The target is a xylose isomerase domain protein (TIM barrel) from Actinokineospora, possibly a single domain of it.

Target sequence: MTLLARLATTPEPPPAGPGWRGVDLGFPVAALPEEEFIELAAVVERRDLVTVCVDSTIGAGTITDDFGTDLEELRVLAERCPALGTRQVRVGSPTNTGLHADDWEYRVLRRLRELALRAEQADLVLLHPSTGGWPDGAEARLGHLLTEAGTPALRLLHTTGAGPLTAFVAERTAHVRVADVGSARLAAELALLAAHGYRGALTLADDDAGAGSALQALTSGRAEP

Starting minibinder sequence: MRRSVRLTVKKFREDVYLYTARISIDGREYVRIVVAKSEERARAKLAVLIQWLQQQEEADRRR

The predicted pose of the binder on its target:
Amino acid sequence: MTLLARLATTPEPPPAGPGWRGVDLGFPVAALPEEEFIELAAVVERRDLVTVCVDSTIGAGTITDDFGTDLEELRVLAERCPALGTRQVRVGSPTNTGLHADDWEYRVLRRLRELALRAEQADLVLLHPSTGGWPDGAEARLGHLLTEAGTPALRLLHTTGAGPLTAFVAERTAHVRVADVGSARLAAELALLAAHGYRGALTLADDDAGAGSALQALTSGRAEP
Amino acid sequence: MRRSVRLTVKKFREDVYLYTARISIDGREYVRIVVAKSEERARAKLAVLIQWLQQQEEADRRR
């Protein structure tokens, strides 16, 4: 049975409902003051929600921003994620500030490798988006990134509707956000994920009216592989 | 490696408790807070934290 999650963009998660046991905390959880974090954890616990992923601001800035800020955010999440019952943290890649593309990529890879090593020590899995922001040859760059990290603590987050899903991406995806439930391609993408072993949650990231019911219907008739 | 965990509990919200864990690993003390409906759930959350703390202690000792 597929775990369906709702996306929370604020520290007030949506209530659990029939078939909706998951919550995806789509905001920088590490930025919450301690008292607000404790309240969030209490709501998640009281409503019997399963936390499937948390967002961060790791990699949200530029390549010339202080990397120590990202390392400190990871340290906070190393404590907060277990308290929420999750291991999965969305990260990003810092944008270029005018460096030559090869130099920019090298610096991004070094940062993500360091983060992945620390995440492994903290029993976390960092999720890098599978699409968006990558220059020509994005799949090759994702492959290079995952190879250079050299640890299962760096995996992909796929958002449907943001870009095409390939077998390469499907095989390396640890979390899925569904952003376009009405897409004619969605059923095929979900089938491709399942064919490549994806057993994780699906987060509803489409705020159109009826998208939740549509996703629920799409997943309720799925044949067992 | 010598370790111990002592839990104290305080009601926090309806059906939800604050667990304060005093963790000792090879003589070093750590305090961590988790929120849970029961001690069983609290200990499950803490098991991950404790393993991470043990790894940090081992890394510090080896330099």

All structures here, and all gains, losses and neutral effects, are computed rather than measured.

Step 1. Carrying E to P at position 14, the binder is predicted to interact with the target more strongly than the starting design does. In this binder loop, E14 lies against target R46 and forms a salt bridge with it. Proline keeps the packing and gives up the charge pair, which suggests that the bridge is dispensable, although the contacts do not explain the gain. The variant becomes the parent sequence.

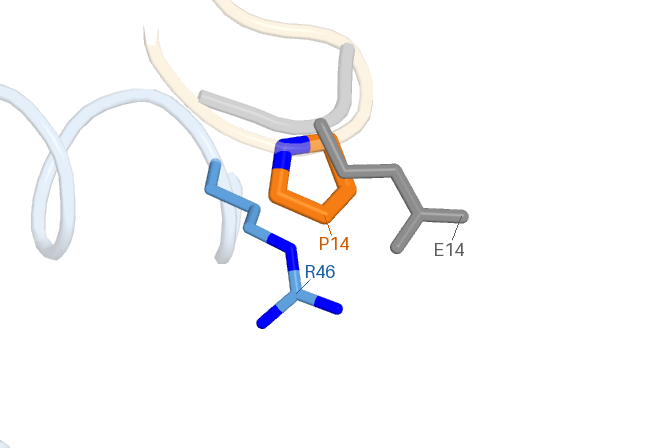
E to P at binder position 14 beside target R46, with the old side chain in gray, the new one in orange and the target residue in blue. Here and below, any dashes link polar atoms that lie close in one sampled model; some don't hold up in repeat predictions, and the text doesn't count them.

Step 2. Scored R to W at position 63. Predicted verdict: a large loss. R63, the binder's last residue, sits near the like charge of target R118. Tryptophan removes that charge, yet the model can no longer place the binder reliably, and the old contacts do not say why. The parent sequence stays.

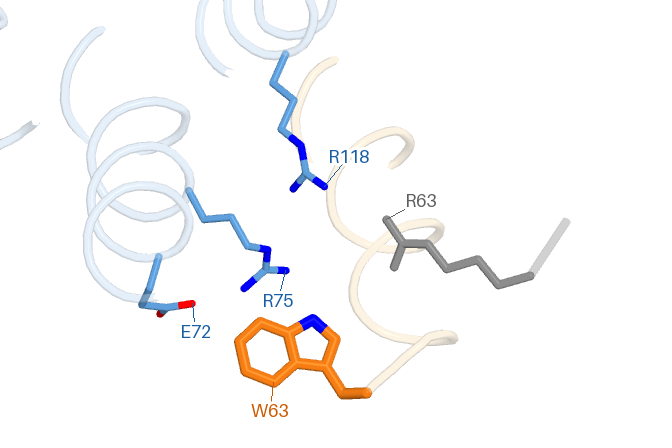
R to W at position 63, laid onto the parent's pose, with target E72, R75 and R118.

Step 3. With R to V at position 32, the modelled grip on the target is far looser than before. R32, on the binder's third strand, rests on target E79 and pairs with its carboxylate. The variant has no dependable pose, probably because a short, uncharged valine can supply neither the reach nor the salt bridge. The mutation is dropped.

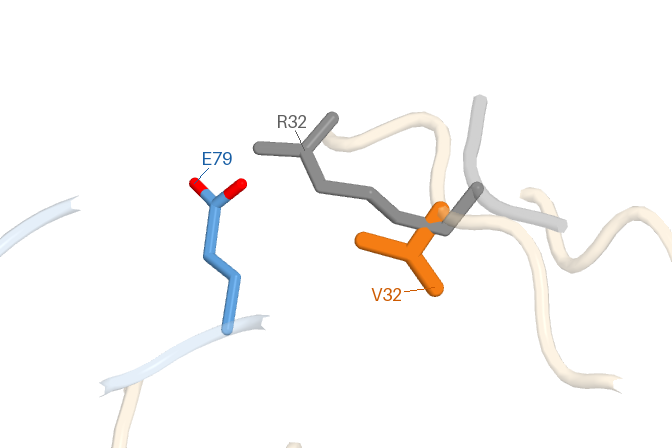
R to V at position 32, with target E79.

Step 4. Carrying L to I at position 49, the binder forms a much stronger predicted interaction than the parent sequence. Both side chains pack from the binder's helix onto target E79 and P82, and binder K45 now also touches P82. Isoleucine branches closer to the backbone and may fit this surface more snugly. The variant is the new parent sequence.

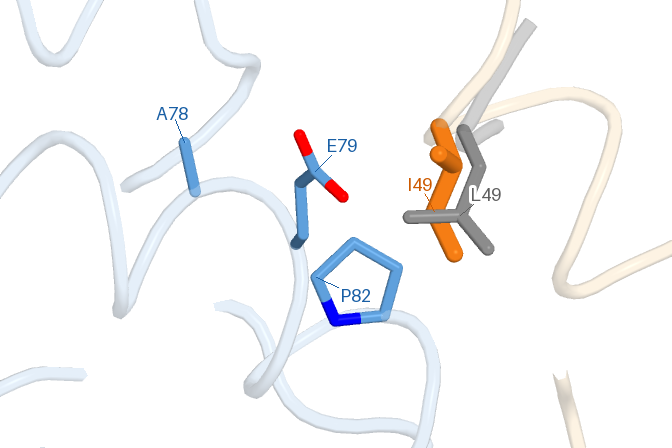
L to I at position 49, with target A78, E79 and P82.

Step 5. Scored V to P at position 35, W to F at position 52 and L to Y at position 53. Predicted verdict: a gain. On the third strand, P35 keeps valine's contacts with target A41 and A42 and adds I38. In the helix, the smaller F52 stays on target R75, A78 and A122 but lets go of E79 and Q121. Where L53 only grazes target E79, Y53 packs against it and forms a hydrogen bond.

Elsewhere, binder L18 and I33 reach target I38, binder R32 adds a salt bridge to target E34, and binder Q55 leaves target Q121. Fuller coverage of I38 and the new polar contacts may account for the gain, but no single mutation can be credited. All three enter the parent sequence.

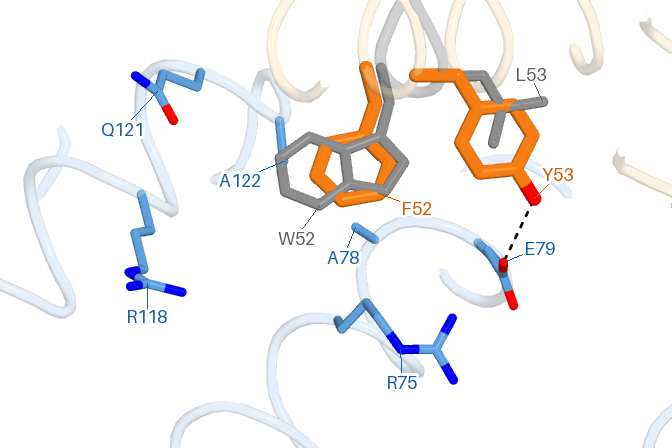
W to F at position 52 and L to Y at position 53, with target R75, A78, E79, R118, Q121 and A122.

Step 6. With R to W at position 13, K to M at position 37 and F to W at position 52, the predicted grip is far looser. On the first strand, W13 trades a salt bridge with target E39 for packing on A42, V43 and R46. In the loop before the helix, M37 still holds target E45 but loses lysine's contacts with R46 and its salt bridge to D48. W52 regains target Q121.

Binder R41 picks up target D48, while binder F12 slips off target I38 and E39 and binder V16 off target E45. Removing two positive charges from an acidic surface is a plausible cause, though the mutations are not separated. None is kept.

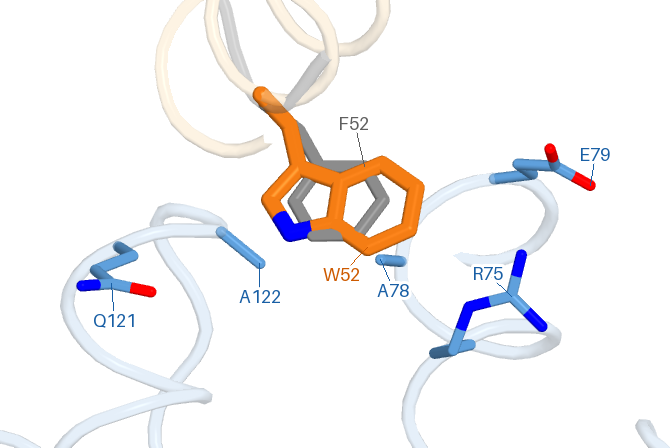
F to W at position 52, with target R75, A78, E79, Q121 and A122.

Step 7. Carrying P to Y at position 14, the binder roughly matches the parent sequence in predicted strength. In the current parent, P14 both packs on target R46 and makes a backbone hydrogen bond to it. Tyrosine retains only the packing. Two very different uncharged residues do about equally well, so proline's particular shape seems unnecessary. P14 stays.

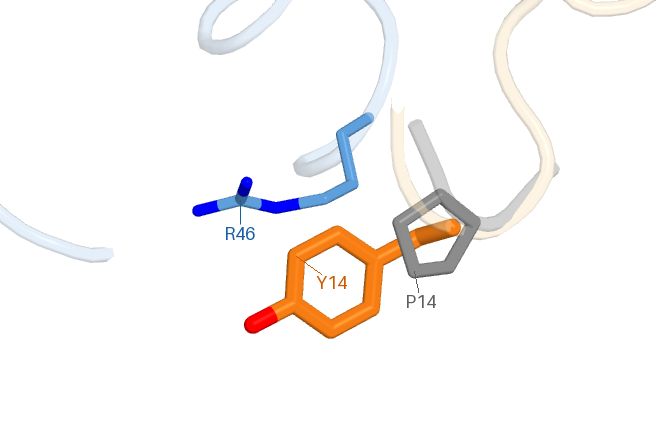
P to Y at position 14, with target R46.

Step 8. Scored I to A at position 49. Predicted verdict: a large loss. Isoleucine covers target E79 and P82, whereas alanine makes no lasting contact. Binder P35, F52 and Y53 also lose their packing on target I38, R75 and E79, respectively. Hydrophobic bulk at position 49 appears to help seat much of the interface, and I49 is retained.

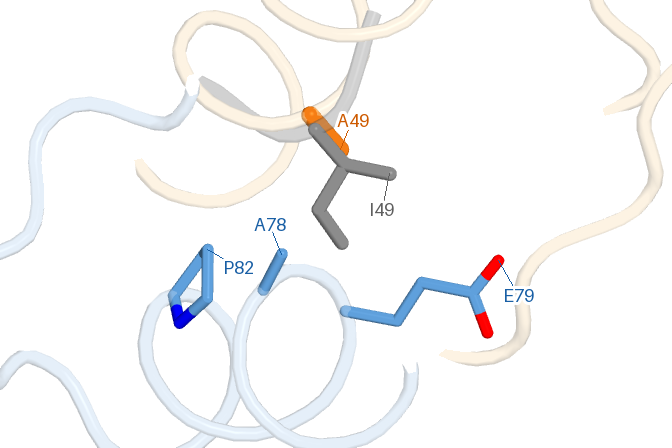
I to A at position 49, with target A78, E79 and P82.

Step 9. With L to I at position 18, K to R at position 37 and I to L at position 49, the computed grip is much looser. On the second strand, I18 only brushes target I38, which leucine packs against. R37 forms salt bridges with both target E45 and D48 but loses R46. L49 touches the same target residues as isoleucine, while binder F52 leaves target R75 and binder R63 moves away from target R118. Reversing step 4 probably contributes, though the share of each mutation is unknown. The parent sequence is unchanged.

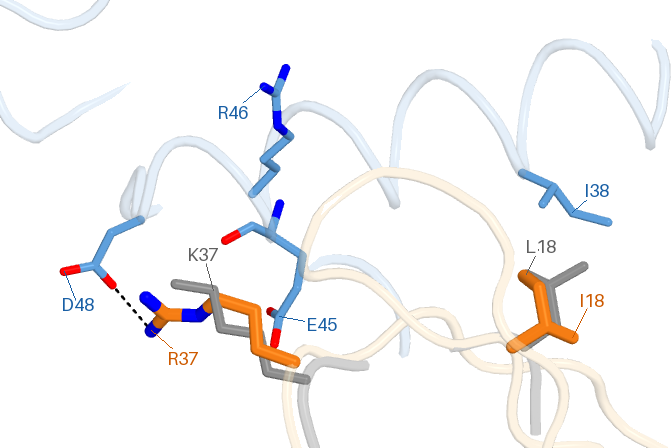
K to R at position 37 and L to I at position 18, with target I38, E45, R46 and D48.

Step 10. Carrying K to M at position 45, F to I at position 52 and Y to F at position 53, the binder is predicted to interact far more weakly than the parent sequence. No reliable pose emerges. In the parent, binder K45 pairs with target E45, packs on P82 and A83, and hydrogen bonds to the A83 backbone. Methionine lacks the amine for those polar contacts, F53 lacks the hydroxyl to engage target E79, and I52 removes an aromatic ring. Any of these could matter, and all are discarded.

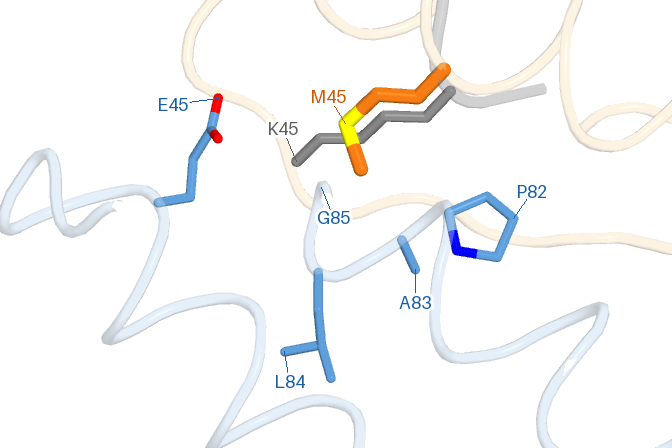
K to M at position 45, laid onto the parent's pose, with target E45, P82, A83, L84 and G85.

Step 11. Scored F to I at position 52 alone. Predicted verdict: a loss. Isoleucine keeps target A78 and A122 but misses R75, and binder I49 loses target E79. A broad ring seems better suited to spanning this patch. The decline is smaller than in step 10, suggesting that the mutations at positions 45 and 53, singly or together, add harm there. F52 stays.

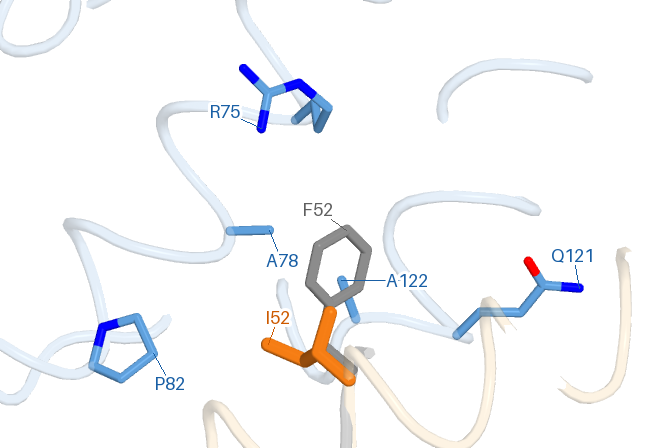
F to I at position 52, with target R75, A78, P82, Q121 and A122.

Step 12. With A to M at position 36, the predicted grip is far looser than before. A36, on the third strand, makes only glancing contact with target E45, yet the variant has no trustworthy pose. Methionine may crowd the interface or the binder's own fold, but the contacts cannot settle this. Alanine is kept.

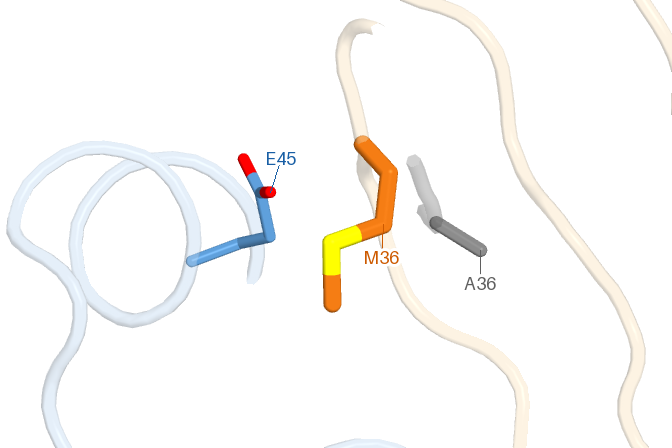
A to M at position 36, with target E45.

Step 13. Carrying R to Y at position 41, the binder has a much weaker modelled interaction than the parent sequence, and its placement becomes uncertain. R41, in the binder's helix, lies against target E45 and forms a salt bridge with it. Tyrosine is neutral and less flexible, so losing that charge pair is a likely cause. The mutation is set aside.

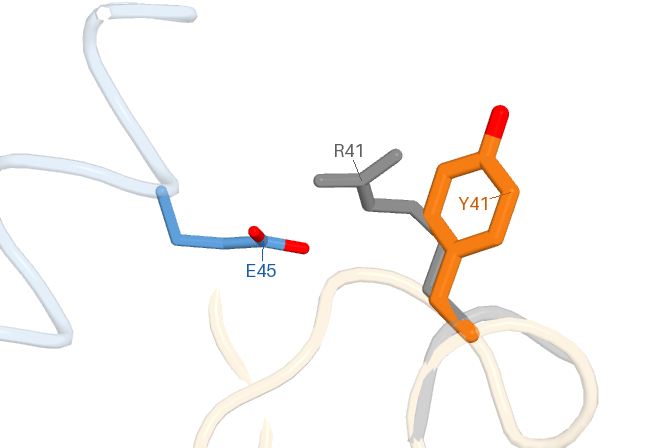
R to Y at position 41, laid onto the parent's pose, with target E45.

Step 14. Scored R to Y at position 63. Predicted verdict: neutral. Tyrosine removes the like charge near target R118 and finds no stable contact of its own. That repulsion apparently costs little, and the loss with tryptophan in step 2, on an earlier parent, is hard to attribute to a need for arginine. R63 remains.

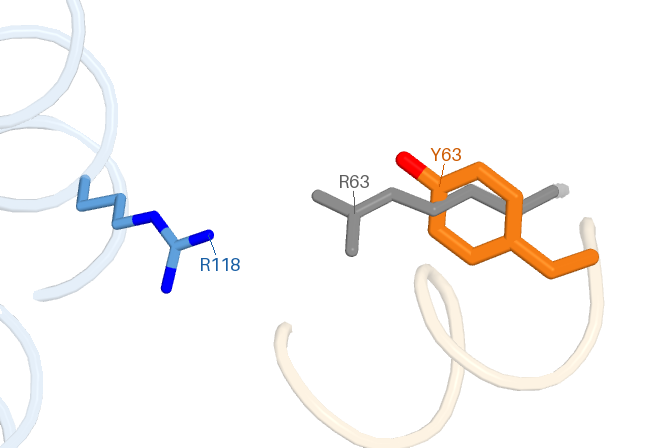
R to Y at position 63, with target R118.

Step 15. With F to Y at position 12, the predicted grip is about as tight as before. On the first strand, F12 packs on target I38, E39 and A42. Tyrosine keeps I38 and A42 and exchanges the packing on E39 for a hydrogen bond, apparently an even trade. The parent sequence stands.

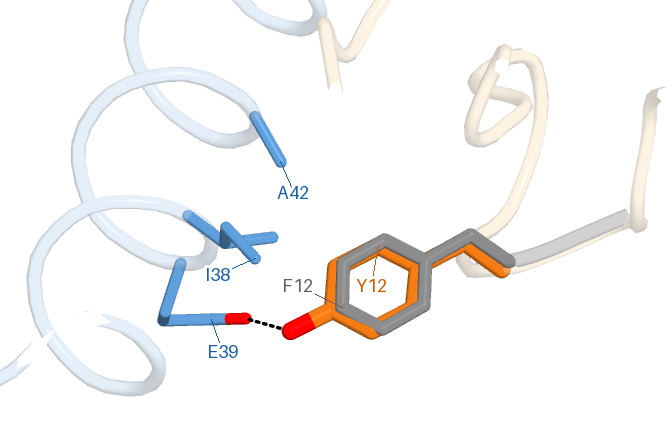
F to Y at position 12, with target I38, E39 and A42.

The best design overall comes from step 5. Relative to the start, it carries P14, P35, I49, F52 and Y53, and it is predicted to bind far better, with a confidently modelled interface.

Final sequence: MRRSVRLTVKKFRPDVYLYTARISIDGREYVRIVPAKSEERARAKLAVIIQFYQQQEEADRRR

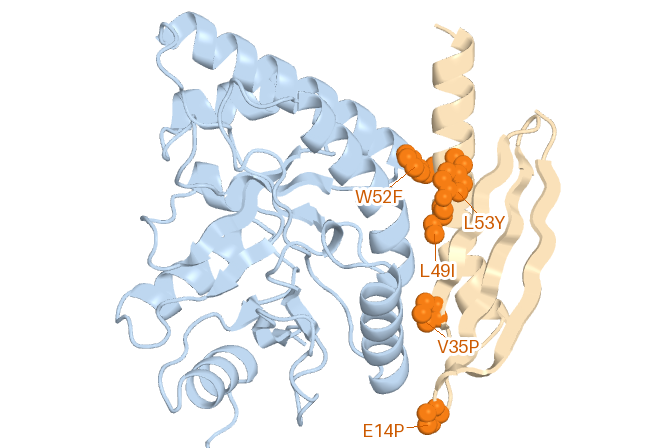
The whole final complex, with the target in pale blue, the binder in pale orange and the side chains that differ from the start as orange spheres.

Against this target, the predictions favor hydrophobic packing bordered by positive charges. Binder position 49 does best with isoleucine on target E79 and P82, and position 52 prefers an aromatic ring to isoleucine over target R75, A78 and A122. Binder F12 or Y12, L18, I33 and P35 cover the patch around target I38, while Y53 hydrogen bonds to target E79. Position 14 favors uncharged proline or tyrosine against target R46.

Among the charges, the clearest evidence is for binder R32, facing target E34 and E79, and binder R41, facing target E45. Binder R13, K37 and K45 pair with target E39, D48 and E45, respectively, but are changed only alongside other mutations. The predictions argue against swapping these charges for hydrophobic side chains, shrinking position 49, enlarging A36 to methionine, or placing tryptophan at position 63.